# Side-chain swaps in a minibinder against a polyketide cyclase

The target is a polyketide cyclase from Actinomycetes.

Target sequence: MPSVERTITVEKPVEAVWTYLTDFTTTEQWDPPTVSTERTSGDGGVGTTYHNVSRMLGREVEVDYEVVRFEPYEVFELTGAANGMSLRDTITFQSGQDTTTVTYRSEFSPHGVTKLATPVIAGGIEVLGSKVAHSLEKHLLAL

Starting minibinder sequence: MSLKEWLKEFAERYAEKLRRADPEVIEEVKEILRFIFKGVEFTDDELDLLAVIMLDAIETGNYELVAEAFEVIKNQ

Predicted complex (target, then binder):
């Protein structure tokens, strides 16, 4: 089960970082592959859903997300469903003195014939994860 | 069997697809291949051809040829 994890620390209060990242539509700003992310139901807490369209390797990929953990200033977690794959994104927050440390973990569970692509998925998420972390850091610093 | 020998069978088959592919997408796939197989030296031609084979698998959902290529690389 391929996974990627990245940790960044920014000189911003946890409240600002939390508020920004828990509005998952902001992936349109900080997540380079994202074409669009629309909240489809809910108020932002557990059970909230989003529809994401991303462009990856010349293809559009659609993901339906659901918020499954919403623990203020500590954990924001979503599950995702795409064709042939399940996703779990976990964002954890740690408040320091005038800083916030964000850890973003993504887990990918390919199904059926998509399992044959596991090494490609693992390599792709490592390469993409570095690019996403850099972009995320840049946007958090601009808050 | 060496990667070079294995790829000869596919060079003509994938030449048109490589020529028509978006070069930016090809470079992204090559970056993934270099990460997966760090420590393996590829010629530019080998990496181009592997990249288009992988892109074709992504587009069609059929990864049997990619799996075969990975076994060849692992065994050389």
């Amino acid at each position: 089960m391929p996974s990627v994890e990245r940790t960044i620390t920014v000189e911003k209060p946890v409240e600002a970082v939390w508020t920004y990242l828990t509005d998952f539509t902001t992936t349109e700003q900080w997540d380079p592959p994202t074409v669009s992310t629309e909240r489809t139901s809910g108020d932002g807490g557990v059970g909230t859903t989003y529809h994401n369209v991303s462009r990856m390797l010349g293809r559009e990929v659609e993901v339906d997300y659901e918020v499954v953990r919403f623990e203020p200033y500590e954990v924001f977690e979503l599950t995702g469903a795409a064709n042939g794959m399940s996703l779990r994104d976990t964002i954890t927050f740690q408040s320091g003195q005038d800083t916030t440390t964000v850890t973003y973990r993504s887990e990918f569970s390919p199904h059926g014939v998509t399992k044959l692509a596991t090494p490609v998925i693992a390599g792709g998420i490592e390469v993409l994860g570095s690019k996403v972390a850099h972009s995320l850091e840049k946007h958090l610093l601009a808050l | 069997m060496s990667l070079k020998e294995w790829l000869k069978e596919f060079a003509e088959r994938y030449a048109e697809k490589l020529r028509r592919a978006d070069p930016e997408v090809i470079e992204e796939v090559k970056e993934i291949l270099r990460f997966i197989f760090k420590g393996v030296e590829f010629t530019d031609d080998e990496l181009d051809l592997l990249a288009v084979i992988m892109l074709d698998a992504i587009e069609t959902g059929n990864y049997e040829l990619v799996a075969e290529a990975f076994e060849v690389i692992k065994n050389q």

All structures and effects on binding described here are computed, not measured, and may be mistaken.

(1) With isoleucine in place of the binder's Glu28 and serine in place of Ile32, both in helix 2, the variant comes out behind in the prediction. Glu28 only grazes target Leu57, whereas Ile32 lies against target Leu57, Gly123, Gly124 and Val127. The variant cannot be placed reliably on the target. A small polar serine probably suits this nonpolar patch poorly, though the swaps are not tested separately. The starting design remains the parent sequence.

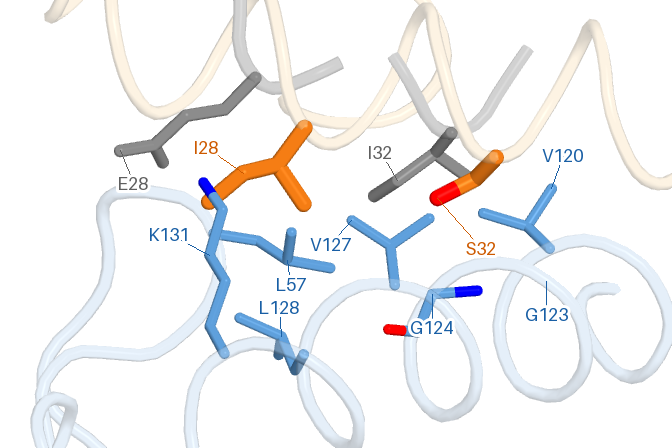
Serine in place of Ile32 and isoleucine in place of Glu28, with old side chains gray, new ones orange, and target residues, including Leu57, Gly124 and Val127, blue. These views use one predicted model apiece and draw its polar contacts as dashes; some don't hold up in repeat predictions, and the text doesn't count them.

(2) Alanine in place of Val29, in helix 2, is predicted to strengthen binding greatly. Valine rests on target Leu57, which alanine scarcely reaches. However, binder Glu28 and Leu55 now close against that leucine, and Glu28 forms a hydrogen bond to its backbone. Removing a side chain that branches near the backbone may let these neighbors settle, and alanine also favors a helix. This variant becomes the parent sequence.

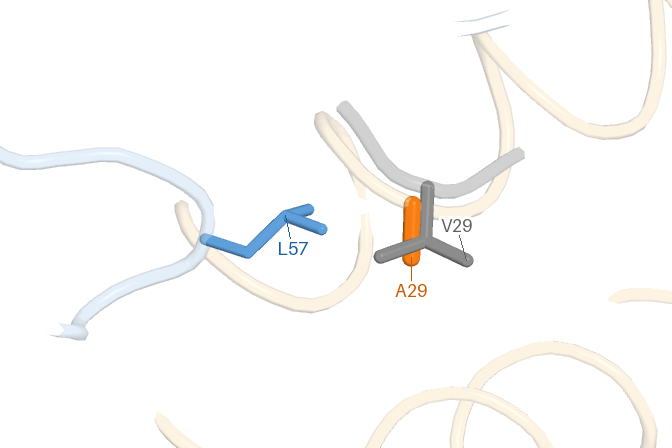
Alanine in place of Val29, beside target Leu57.

(3) Methionine in place of Leu55, in helix 3, is predicted to weaken binding and is not kept. Leucine sits against target Leu57, while methionine finds no consistent partner on the target. Both are hydrophobic, so the difference probably lies in leucine's shape and lower flexibility.

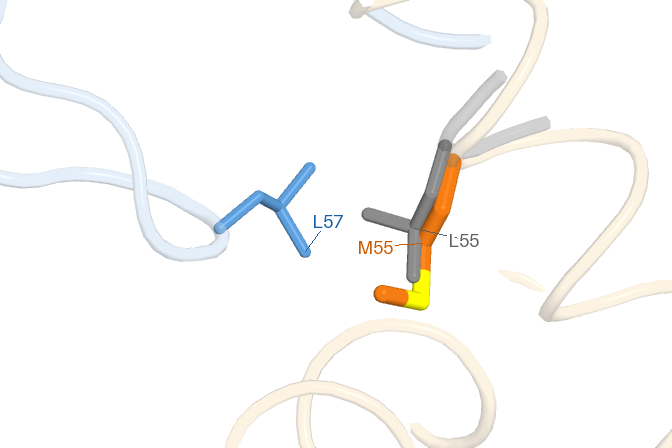
Methionine in place of Leu55, shown with target Leu57.

(4) Glutamine in place of Glu28 and leucine in place of Ile32 put the variant far behind in the prediction. In the parent sequence, Glu28 hydrogen-bonds to the backbone of target Leu57, and Ile32 spans target Leu57, Gly123 and Gly124. No dependable bound arrangement emerges for the variant, so contacts cannot show which of these conservative swaps is responsible. Both are dropped.

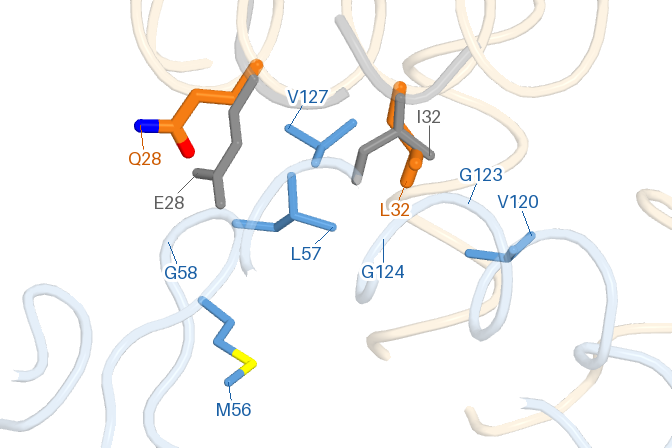
Leucine in place of Ile32 and glutamine in place of Glu28, near target Leu57, Gly123 and Gly124.

(5) A variant with glutamine in place of Glu28 and histidine in place of Gly61, a loop residue, comes out behind in the prediction. Glutamine loses the backbone hydrogen bond and only brushes target Leu57. Histidine, like glycine, hardly touches target Val113, and adds just a glancing contact with target Asn83. The lost hydrogen bond is a plausible cause, though the loop may also need glycine's flexibility. Neither swap is retained.

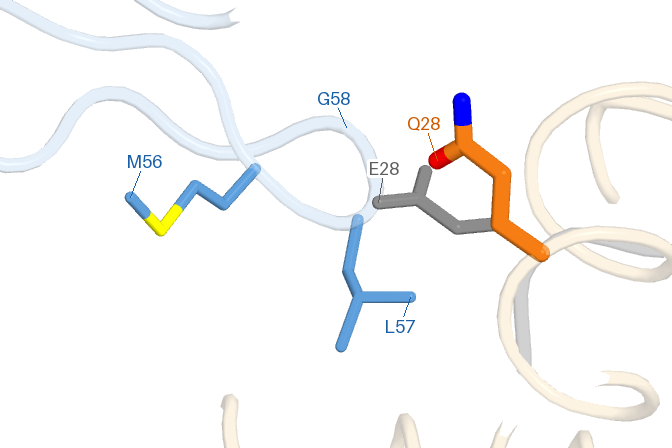
Glutamine in place of Glu28, with target Met56, Leu57 and Gly58.

(6) Threonine in place of Ile36, in helix 2, comes out ahead in the prediction. Isoleucine meets target Gly123, whereas threonine lies on target Pro119 and Val120. Binder Ile32 also trades target Gly123 for Val120, and binder Tyr63 gains target Val113 and Thr114. The smaller side chain seems to let the binder sit differently along the target helix. Thr36 joins the parent sequence.

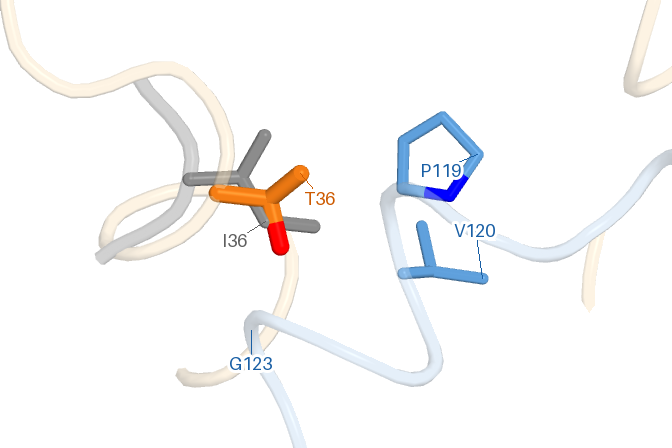
Threonine in place of Ile36, with target Pro119, Val120 and Gly123.

(7) Arginine in place of Glu31, together with isoleucine in place of Leu55, is predicted to weaken binding sharply. Glu31, in helix 2, rests on target Val127 and forms a salt bridge with target Lys131. Arginine shares the lysine's charge, loses the bridge and only skims the valine. Ile55 loses steady contact with target Leu57, and the hydrogen bond from binder Glu28 disappears too. Either swap could account for the decline, and both are discarded.

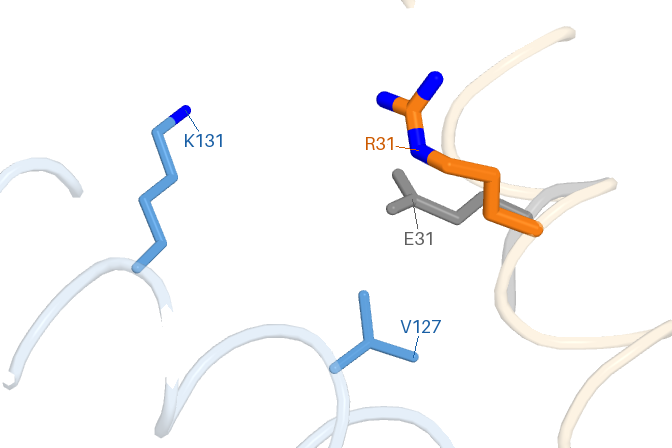
Arginine in place of Glu31, with target Val127 and Lys131.

(8) With phenylalanine in place of Ile32 and arginine in place of Leu55, the variant falls far behind in the prediction. Phenylalanine keeps isoleucine's partners and extends to target Val127 and Leu128. Arginine, though, makes little contact with target Leu57, and binder Thr36 loses target Val120. A charge beside the hydrophobic leucine may be costly, or the bulky ring may displace its neighbors. The parent sequence stands.

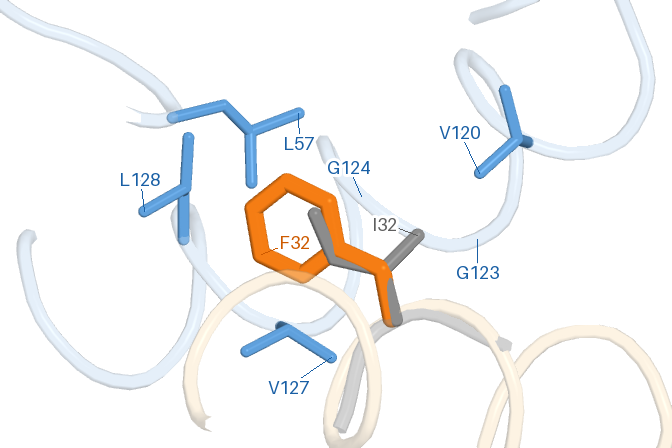
Phenylalanine in place of Ile32, among target residues including Leu57, Val120, Val127 and Leu128.

(9) Tyrosine in place of Glu64, in helix 4, leaves predicted binding essentially unchanged. Glutamate scarcely reaches target Leu116, while the tyrosine ring lies against both Leu116 and Val113 of the target. Added hydrophobic contact here is apparently not enough by itself, and the swap is not adopted.

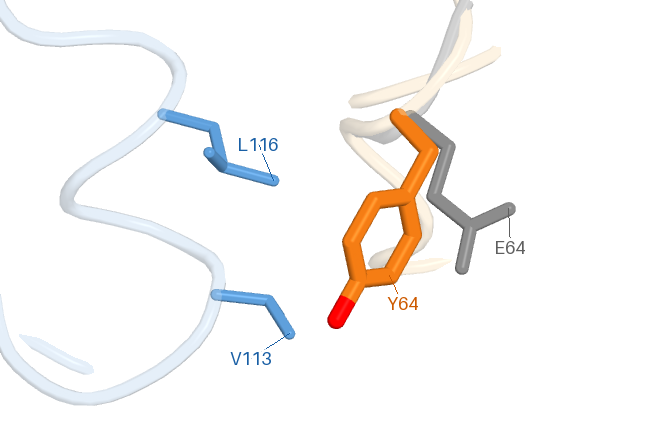
Tyrosine in place of Glu64, with target Val113 and Leu116.

(10) Alanine in place of Phe35, in helix 2, and valine in place of Phe70, in helix 4, are together predicted to strengthen binding. Phe35 covers target Gly123, Glu126 and Val127, of which alanine keeps only Gly123. Phe70 covers target Ala117, Pro119 and Val120, of which valine keeps only Pro119. The shrinking contacts do not explain the gain, although one or both rings may have crowded the target helix. Both swaps enter the parent sequence.

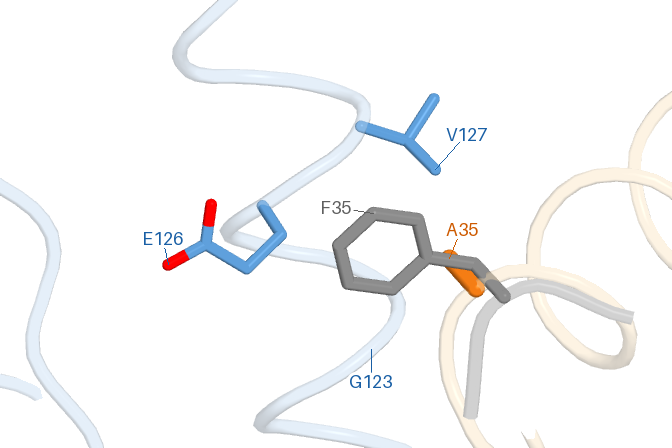
Alanine in place of Phe35, with target Gly123, Glu126 and Val127.

(11) Arginine in place of Ile58 and lysine in place of Glu59, both in helix 3, leave the variant far behind in the prediction. The original residues touch the target only lightly. Binder Arg58 now presses on target Leu57 and Arg59, and binder Lys59 also meets that arginine. Gathering positive charges so closely is likely to be repulsive, and the pair is rejected.

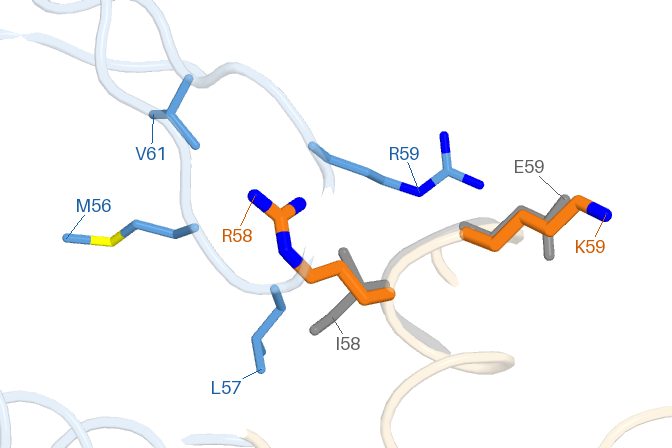
Arginine in place of Ile58 and lysine in place of Glu59, with target Met56, Leu57, Arg59 and Val61.

(12) Combining lysine in place of Glu59 with tyrosine in place of Glu64 brings the variant out ahead in the prediction. Here lysine, like glutamate, merely grazes target Arg59. Tyr64 settles on target Leu116 and binder Val66 gains target Ala117, while binder Met54 leaves target Leu57 and Val120. Tyrosine alone is neutral in variant 9, so the gain may reflect the lysine, the pairing or the changed parent sequence. The result also suggests that Arg58, alone or with Lys59, underlies the loss in variant 11. Both swaps are carried forward.

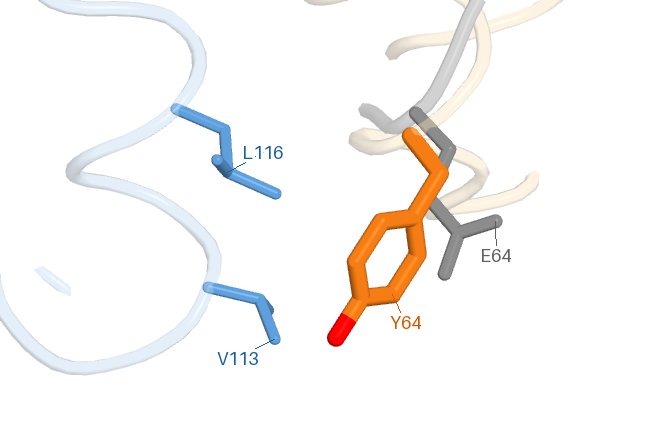
Tyrosine in place of Glu64, beside target Val113 and Leu116.

(13) Threonine in place of Ile32 and asparagine in place of Thr36 are predicted to weaken binding greatly. In the parent sequence, Ile32 contacts target Leu57 and Gly124, and Thr36 contacts target Pro119 and Val120. The variant's position on the target is uncertain. Both swaps add polarity opposite a nonpolar surface, which plausibly explains the loss, and neither is kept.

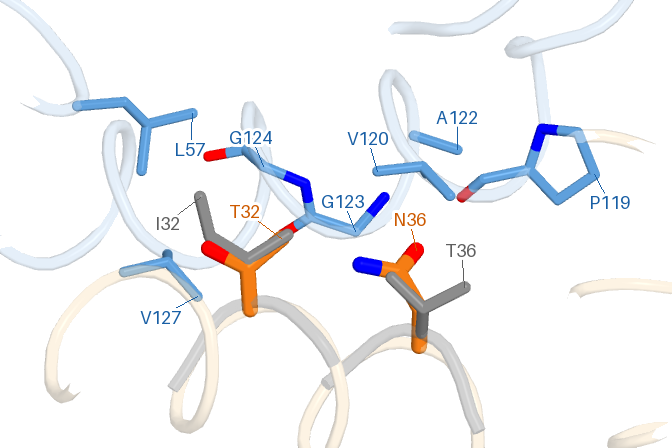
Asparagine in place of Thr36 and threonine in place of Ile32, overlaid on the parent's pose near target Leu57, Pro119, Val120 and Gly124.

(14) A variant carrying lysine in place of Glu31 and asparagine in place of Lys59 comes out far behind in the prediction. It yields no trustworthy model of the complex. In the parent sequence, Glu31 pairs with target Lys131, whereas Lys59 is marginal to the interface. The charge reversal is therefore the likelier cause, consistent with variant 7, although neither variant isolates it. Both swaps are set aside.

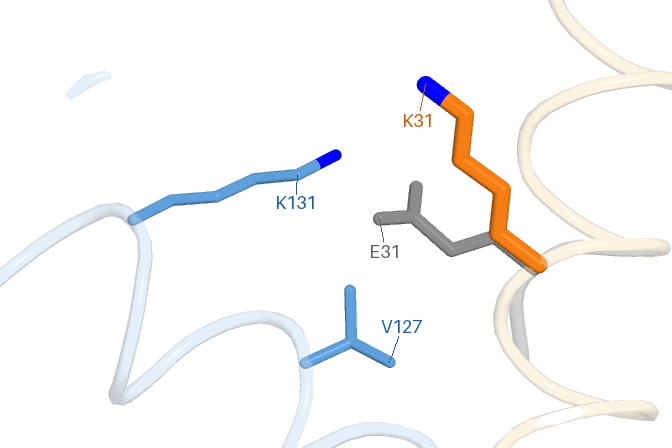
Lysine in place of Glu31, overlaid on the parent's pose with target Val127 and Lys131.

(15) Methionine in place of Ala29 comes out about level in the prediction. It restores the close contact with target Leu57 that alanine lacks, without evident benefit, so alanine stays. Since a long side chain is tolerated, the drawback of the original valine is probably its branching or weaker preference for helices, and not size alone.

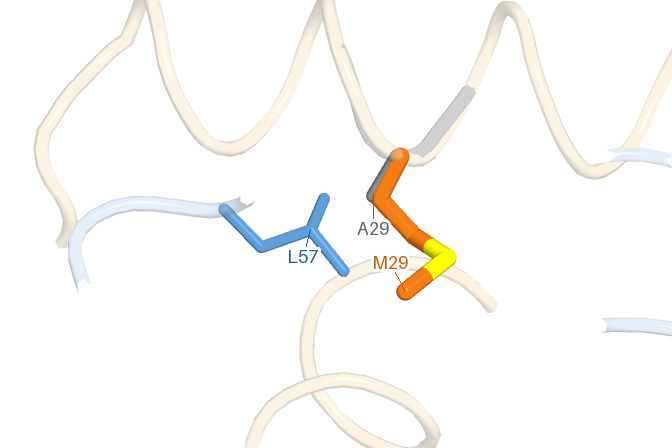
Methionine in place of Ala29, beside target Leu57.

(16) Isoleucine in place of Thr36, a return to the starting residue, is predicted to weaken binding substantially. Both side chains lie on target Pro119 and Val120, so their own contacts do not explain the difference. Elsewhere, binder Ile32 takes over target Gly123 from binder Ala35, and binder Val25 gains target Gly58. These shifts suggest that the larger residue alters the seating of helix 2. Threonine is retained.

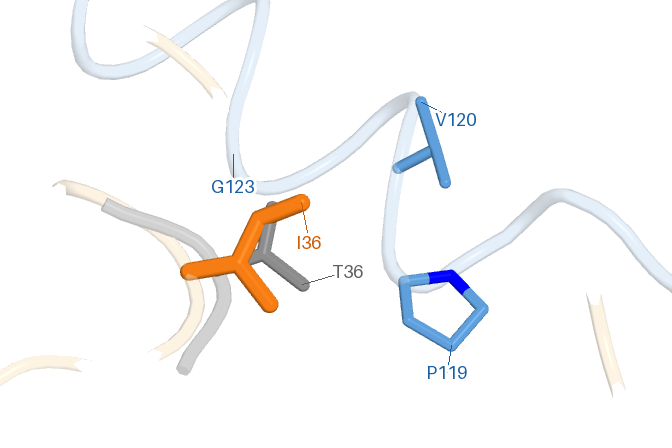
Isoleucine in place of Thr36, with target Pro119, Val120 and Gly123.

(17) Proline in place of Lys59 and phenylalanine in place of Tyr63 put the variant far behind in the prediction. Tyr63, in helix 4, covers target Val113, Thr114, Leu116 and Ala117, whereas phenylalanine lies on target Ala117 and Val120. Binder Val66, Ala67 and Val70 also lose their hold on that target helix. Proline, like lysine, only brushes target Arg59. The tyrosine hydroxyl may help position helix 4, or proline, which lacks a backbone NH, may distort helix 3. Neither swap is adopted.

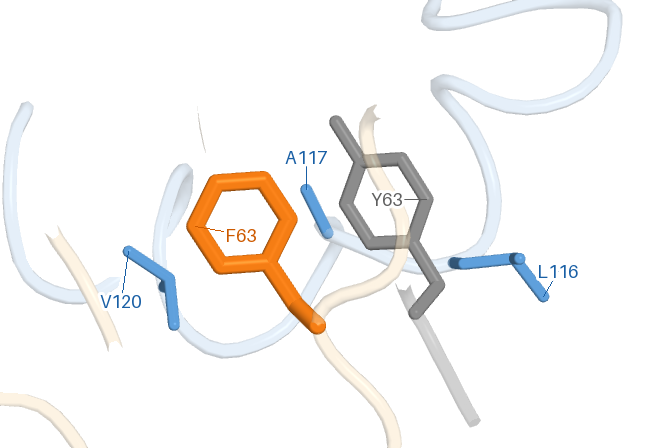
Phenylalanine in place of Tyr63, with the parent overlaid on the variant's pose near target Leu116, Ala117 and Val120.

The best design overall is variant 12, which carries Ala29, Ala35, Thr36, Lys59, Tyr64 and Val70. It comes out far ahead of the starting design in the prediction, and its interface is modelled with confidence.

Final sequence: MSLKEWLKEFAERYAEKLRRADPEVIEEAKEILRATFKGVEFTDDELDLLAVIMLDAIKTGNYYLVAEAVEVIKNQ

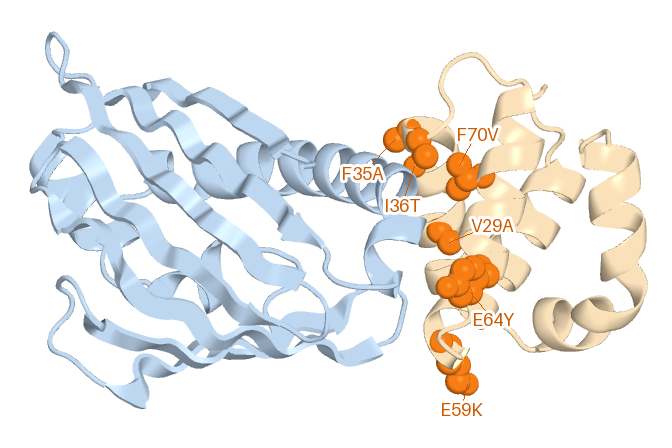
The final complex, with the target pale blue, the binder pale orange and side chains that differ from the start as orange spheres.

Against this target, the predictions favor a binder that surrounds the loop residue Leu57 and lies along the helical surface from Val113 to Lys131. Binder Val25, Ile32 and Leu55 supply aliphatic side chains around the leucine, while Glu28 hydrogen-bonds to its backbone and Glu31 pairs with target Lys131. Single swaps give the clearest support for alanine or methionine over valine at binder position 29, threonine over isoleucine at 36, and leucine over methionine at 55. The smaller Ala35 and Val70 are favored as a pair over phenylalanines. In helix 4, Tyr63, Tyr64, Val66, Ala67 and Val70 offer aromatic and small hydrophobic surfaces to the target between Val113 and Pro119.

What the predictions disfavor is less certain, because most of that evidence comes from paired swaps. They argue against a positive charge at binder positions 31, 55 or 58, against proline at 59, and against replacing Glu28, Ile32 or Tyr63, even with close relatives. They do not reward added contact for its own sake, and tend to favor compact side chains opposite target Pro119, Val120 and Gly123.